# Varying a minibinder against HspR

Our target is the heat shock protein HspR, a MerR family transcriptional regulator from Candidatus Kryptonia.

Target sequence: MKPINERDPVFPISVVAERLGISEHTIRMYEREGLIIPYKKESGHRLFSQVDMERIECIKRTISEKKISIAGIRRLLALIPCWEIKGCEDDIKYSCPAYVDYERPCWLHKASLKGDCATNECRECPVYNSIKSCDELKELLKRYIEKSAI

Starting binder: NSSKLYYLEKGKVDRYYVIKADGEVMAIIKLVETYKKDGVKVDGVMAVFNDDNSMEDVIYIENRKEFEKEVEKVKEKLREKFKEVELKELN

The two are predicted to dock like this:
Amino acid sequence: MKPINERDPVFPISVVAERLGISEHTIRMYEREGLIIPYKKESGHRLFSQVDMERIECIKRTISEKKISIAGIRRLLALIPCWEIKGCEDDIKYSCPAYVDYERPCWLHKASLKGDCATNECRECPVYNSIKSCDELKELLKRYIEKSAI
Amino acid sequence: NSSKLYYLEKGKVDRYYVIKADGEVMAIIKLVETYKKDGVKVDGVMAVFNDDNSMEDVIYIENRKEFEKEVEKVKEKLREKFKEVELKELN
Repeated sequence: MKPINERDPVFPISVVAERLGISEHTIRMYEREGLIIPYKKESGHRLFSQVDMERIECIKRTISEKKISIAGIRRLLALIPCWEIKGCEDDIKYSCPAYVDYERPCWLHKASLKGDCATNECRECPVYNSIKSCDELKELLKRYIEKSAI
Repeated sequence: NSSKLYYLEKGKVDRYYVIKADGEVMAIIKLVETYKKDGVKVDGVMAVFNDDNSMEDVIYIENRKEFEKEVEKVKEKLREKFKEVELKELN
């Protein structure tokens, strides 16, 4: 019997809600607002990994402790420089709707994306997975934004 | 290829700024400049961090005057603890 990997989506939404002390409605709202992308079975049922639960817990604490709204968290995620992470050529970067949007991260633009981003699984994308915790945002942005200035 | 003006045909360009205190990044700002026949609209978001790198605040910026005001507020607060505080535009 092999151990469950932290990225294996094995927990149903009811288990996540119970463990984190939040409602299933709240978890669905986080998904709708683009803060998380759960794994979805062909049946449509959601499954969550340990990593997903850590992300949800961070979102919950950011709202309750830092007084940052769900829209604020979404805007923070929109700061992720997806073009740097993906290595986009300038013509793709500057024509991409995600490049100029401070409201929504690239995975909320999926229907309008072109090329590789149009066909990839955002849940598996290094852009979405660049942050396991909201507290990692500063170091991520420093790495990519300051590298670009050098 | 340093110029974001290449994509002005879409009417928008983004700009990034950081506020540094004694060399440490304490805020990151993304502004979107929207070019219209009537002028340039500026709006965006500022993420502000605590000393321990945790998130302090997220501030929506609705125009250039508000951008300048919010930058100065953050810089003044940082000057209470740090000697050198600067705003730097990134490419």

Every structure and binding outcome we discuss is predicted by a model, not measured.

## Step 1: E24Q and A47L

We begin with two replacements in the binder. E24, on strand 2, forms salt bridges with target K138 and K142, while A47, on strand 3, grazes target L76 and L79.

The variant comes out far behind in the prediction, so the starting design remains the parent, our best so far. No reliable pose emerges. Lost charge pairing or added bulk could be responsible.

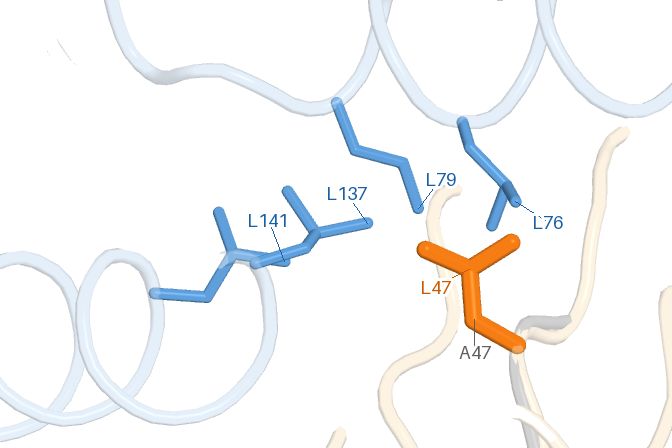
A47L overlaid on the parent's pose, with the old side chain gray, the new one orange, and target L76, L79, L137 and L141 blue. Throughout, dashed lines are the polar contacts of just the one model drawn; some don't hold up in repeat predictions, and the text doesn't count them.

## Step 2: V45E

Now take V45, on strand 3, which rests against target L79.

Glutamate underperforms in silico, and we keep the parent. The model cannot place this binder with confidence, plausibly because a charge is costly to bury beside leucine.

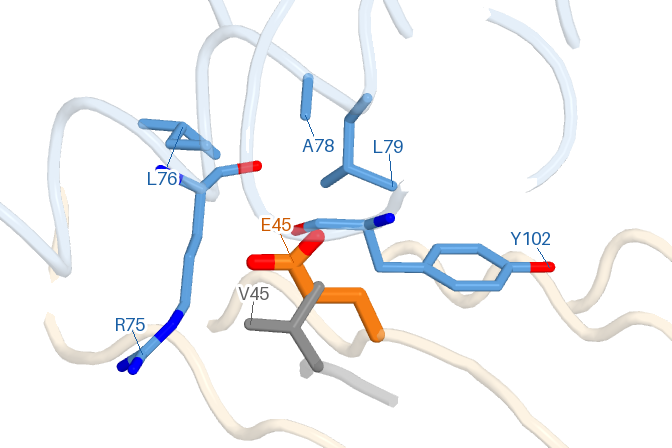
V45E beside target R75, L76, A78, L79 and Y102.

## Step 3: M26S and V45F

Here V45, the neighbour of target L79, becomes phenylalanine. M26, on strand 2 and just brushing target K138, becomes serine.

The prediction puts this pair far behind, and we drop it. Without a trustworthy pose, contacts cannot tell us why.

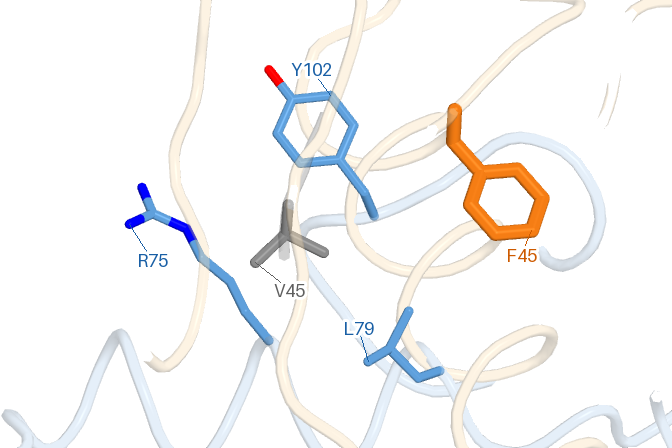
V45F overlaid on the parent's pose, near target R75, L79 and Y102.

## Step 4: D14M

On strand 1, D14 lies against target Y99 and hydrogen-bonds to it.

Methionine comes out far ahead in the prediction and gives us a new parent. It contacts both W83 and Y99 of the target, suggesting that these aromatic rings prefer a flexible, nonpolar partner. Elsewhere, binder Y16 and K30 gain hydrogen bonds to the target backbone at L79 and A78, respectively, and binder K20 pairs with target E146.

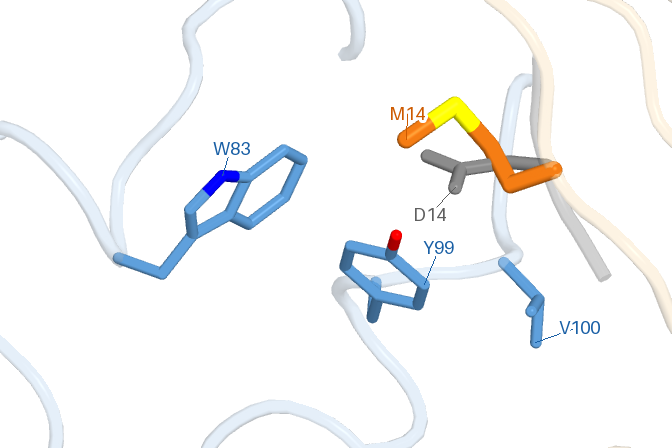
D14M with target W83, Y99 and V100.

## Step 5: D43K and S54T

D43, on strand 3, touches and hydrogen-bonds to target Y102. S54, in a loop, scarcely reaches target K66 and D135.

Together the replacements outperform the parent in silico, and both carry forward. K43 stays against target Y102 without the hydrogen bond, T54 settles onto target D135, and binder Y60 gains a hydrogen bond to the backbone of target G72. Threonine's extra methyl may improve packing, but we cannot credit either change alone.

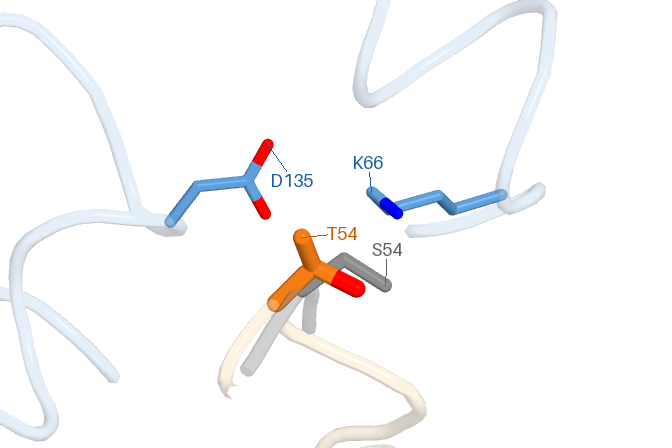
S54T next to target K66 and D135.

## Step 6: Y60L

Y60, on strand 4, lies over target G72 and R75, hydrogen-bonding to target S69 and the G72 backbone.

Leucine comes out about level in the prediction, so tyrosine stays. L60 touches target R75 and Y102, and that packing may offset the missing hydrogen bonds.

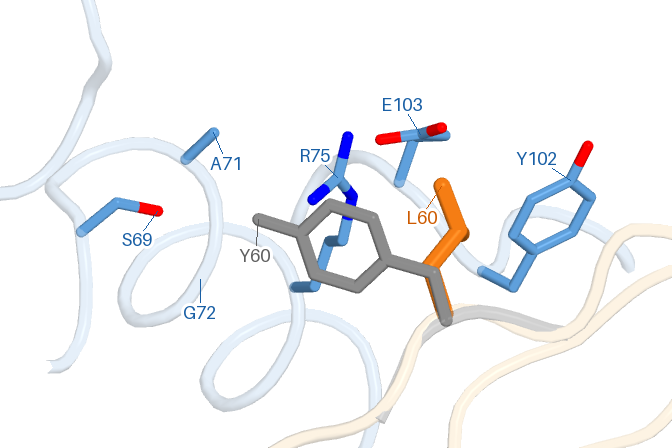
Y60L among target S69, G72, R75 and Y102.

## Step 7: K30R and L90Y

From strand 2, K30 hydrogen-bonds to the target backbone at A78, A98, Y99 and D101. L90, in the terminal loop, leans on target I145.

This variant falls behind in the prediction and is set aside. R30 reaches target L79 and W83 but loses the D101 bond, while Y90 touches target I145 and E146. Lysine's compact tip may fit the backbone carbonyls better, though this step does not isolate it.

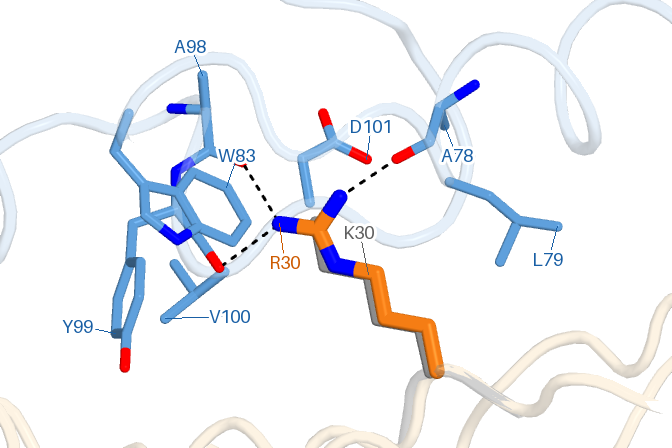
K30R with target A78, L79, W83, A98, Y99 and D101.

## Step 8: M55I and L90A

Loop residue M55 contacts target L76, C134 and L137, and its backbone hydrogen-bonds to target K66 and D135. L90 again starts against target I145.

In silico the pair outperforms the parent and takes its place. I55 keeps the backbone bonds and sits against target I68, L76 and C134, while A90 nearly lets go of target I145. Isoleucine may fit this nonpolar patch better, although either replacement could supply the gain.

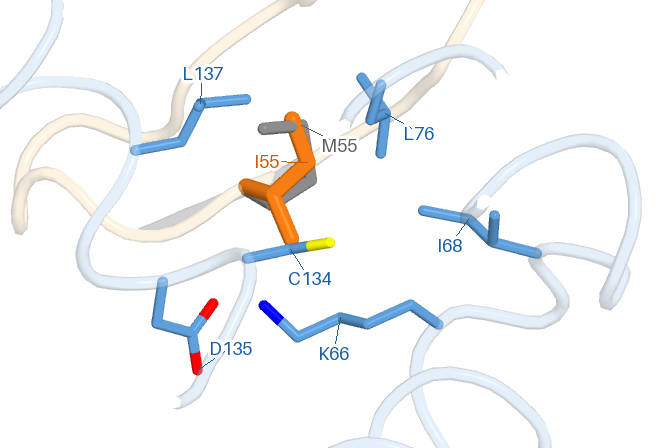
M55I among target K66, I68, L76, C134, D135 and L137.

## Step 9: V45F

Now we see phenylalanine alone, where V45 touches target R75, L79 and Y102.

It comes out behind in the prediction, so valine remains. The ring meets target R75, L76 and L79, but binder T54 and I55 lose their hydrogen bonds to target K66. Its bulk probably nudges that loop away.

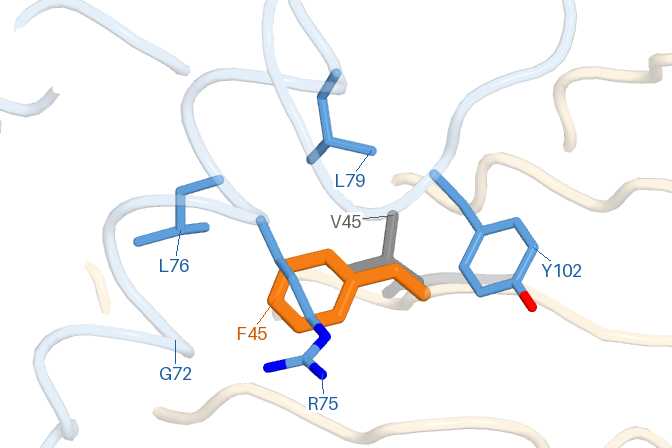
V45F beside target R75, L76, L79 and Y102.

## Step 10: K10D and Y60F

K10 sits in a loop with no lasting target contact. Y60 covers target G72 and R75 and hydrogen-bonds to the G72 backbone.

The prediction is roughly a tie, and the parent stands. D10 is likewise unengaged, and F60 preserves the packing, so the tyrosine hydroxyl looks dispensable.

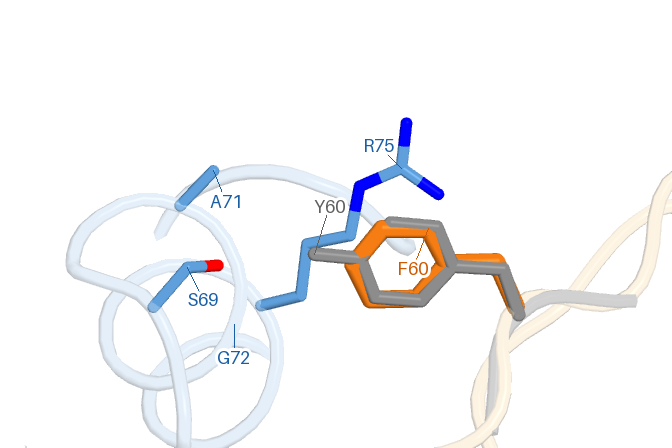
Y60F near target S69, A71, G72 and R75.

## Step 11: V45L and F49D

Both positions lie on strand 3, V45 against target R75, L79 and Y102, and F49 against target K138.

The variant underperforms by a wide margin in silico and is discarded. L45 retains target R75 and L79, and D49 forms a salt bridge with target K138. However, the binder shifts, losing hydrogen bonds to target A78 and K66. A new charge pair apparently cannot make up for the disturbed fit, whichever replacement causes it.

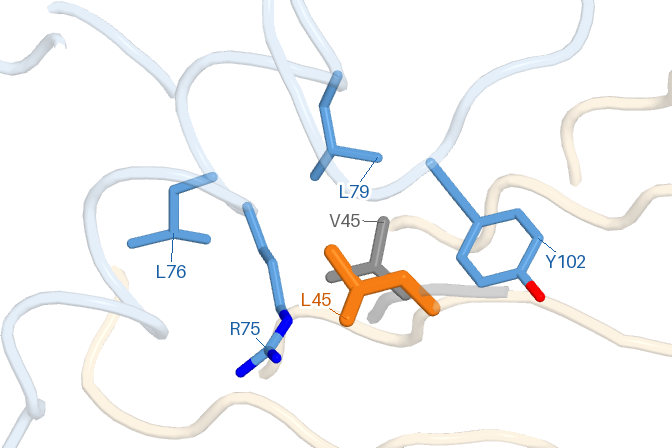
V45L with target R75, L76, L79 and Y102.

## Step 12: K12T

Back on strand 1, K12 rests on target V100.

Threonine makes little difference in silico and is not adopted. It touches the same valine, which suggests that this contact needs no positive charge.

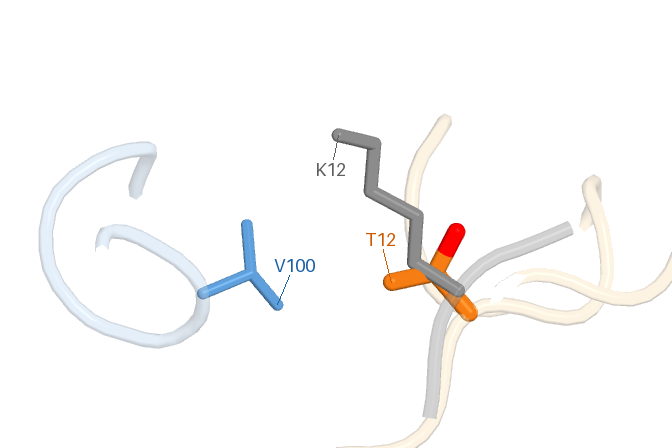
K12T beside target V100.

## Step 13: V45I

This replacement adds one carbon to V45, which contacts target R75, L79 and Y102.

The two designs run about even in the prediction, and we keep valine. I45 holds target R75 and L79 but not Y102. Perhaps it is tolerated because it shares valine's branching near the backbone.

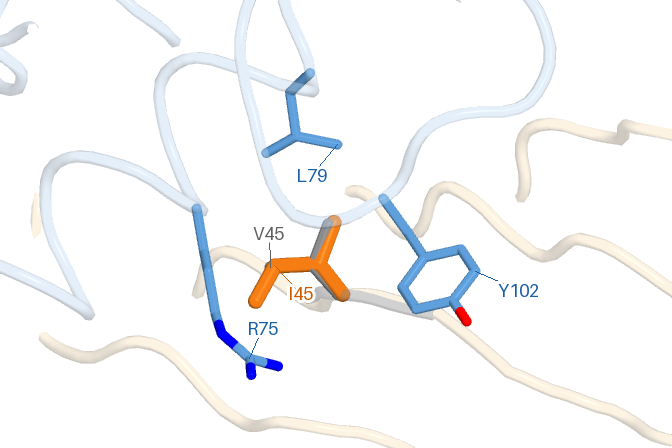
V45I against target R75, L79 and Y102.

## Step 14: Y6E and V25I

Loop residue Y6 touches target Y94. V25, on strand 2, contacts target K142 and E146, and its backbone hydrogen-bonds to target K138.

The predicted outcome hardly moves, so the parent is unchanged. E6 has no steady partner, while I25 keeps the backbone bond and lies against target K138 and K142. The tyrosine contact seems peripheral.

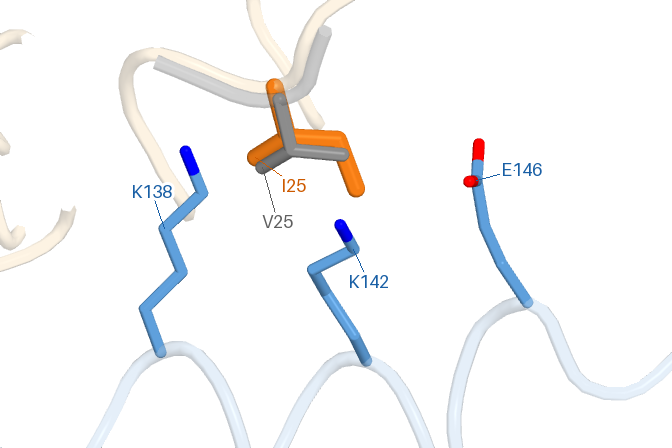
V25I with target K138, K142 and E146.

## Step 15: A47L and E62R

A47 only skims target L76, L79 and L137. E62, in a loop, forms a salt bridge with target R75.

This combination underperforms in silico, and neither change is kept. L47 presses on target L79 and L137, R62 loses the salt bridge, and binder I55 loses its bond to target K66. Crowding, charge reversal or both may be at work.

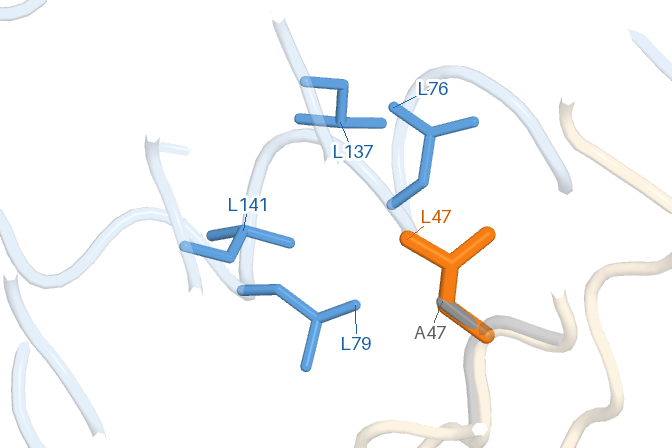
A47L among target L76, L79, L137 and L141.

## Step 16: K43I and V58E

K43 rests against target Y102, and V58, on strand 4, against target G72 and L76.

The variant roughly matches the parent in silico and does not displace it. I43 still touches target Y102. E58 keeps valine's contacts and adds target I68 and a salt bridge to target R75. Lost hydrogen bonds from binder T54 and Y60 may cancel those gains.

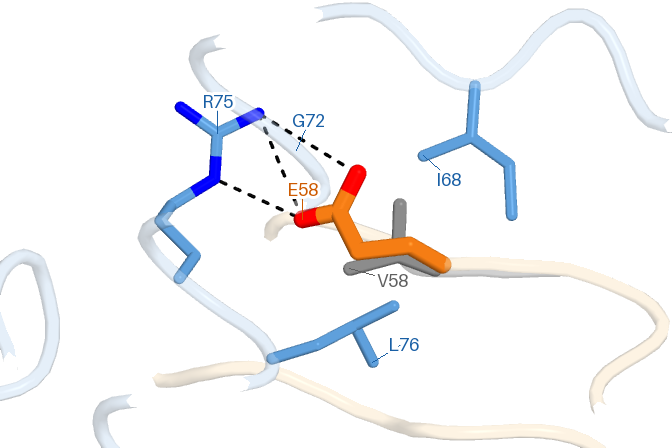
V58E near target I68, G72, R75 and L76.

## Step 17: M14V and I55L

M14 contacts target W83 and Y99. I55 touches target I68, L76 and C134, with its backbone bonded to target K66 and D135.

These replacements land far behind in the prediction, and we keep neither. V14 touches target Y99 and V100 but misses W83. L55 loses target C134 and both backbone bonds. All these side chains are nonpolar, so reach and shape probably matter at one or both sites.

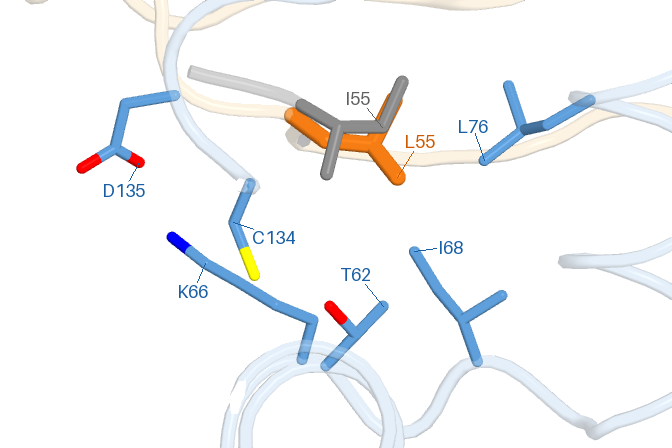
I55L among target K66, I68, L76, C134 and D135.

## The final design and what HspR wants

Our best design carries D14M, D43K, S54T, M55I and L90A. It comes out far ahead of the start in the prediction, with a confidently modelled interface.

Final binder: NSSKLYYLEKGKVMRYYVIKADGEVMAIIKLVETYKKDGVKVKGVMAVFNDDNTIEDVIYIENRKEFEKEVEKVKEKLREKFKEVELKEAN

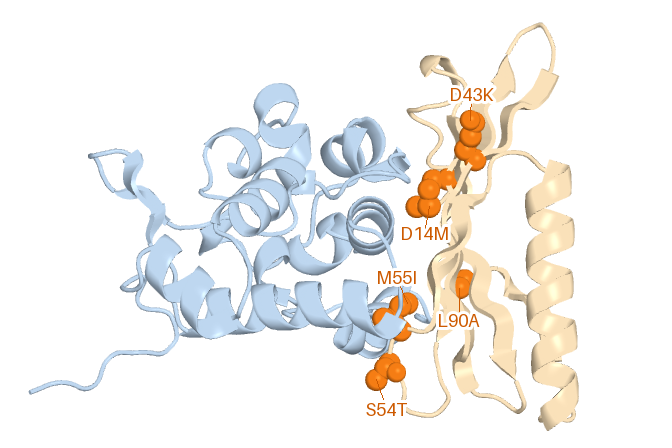
The final complex, with the target pale blue, the binder pale orange, and side chains that differ from the start as orange spheres.

So what do the predictions favor? The clearest preference is for a long, nonpolar side chain at binder position 14, reaching target W83 and Y99. At position 45, facing target L79, they favor valine or isoleucine over glutamate or phenylalanine.

Paired replacements give more tentative advice. They support T54 and I55 in the binder loop beside target K66 and D135, lysine at 30 for the target's backbone carbonyls, a small residue at 47 and phenylalanine at 49. They also support glutamates at 24, facing target K138 and K142, and at 62, facing target R75.

Binder positions 6, 10, 12, 25, 43, 58 and 60 appear more forgiving. Avoid extra bulk or charge against the target's leucine-rich patch, and judge each new contact by what it displaces elsewhere.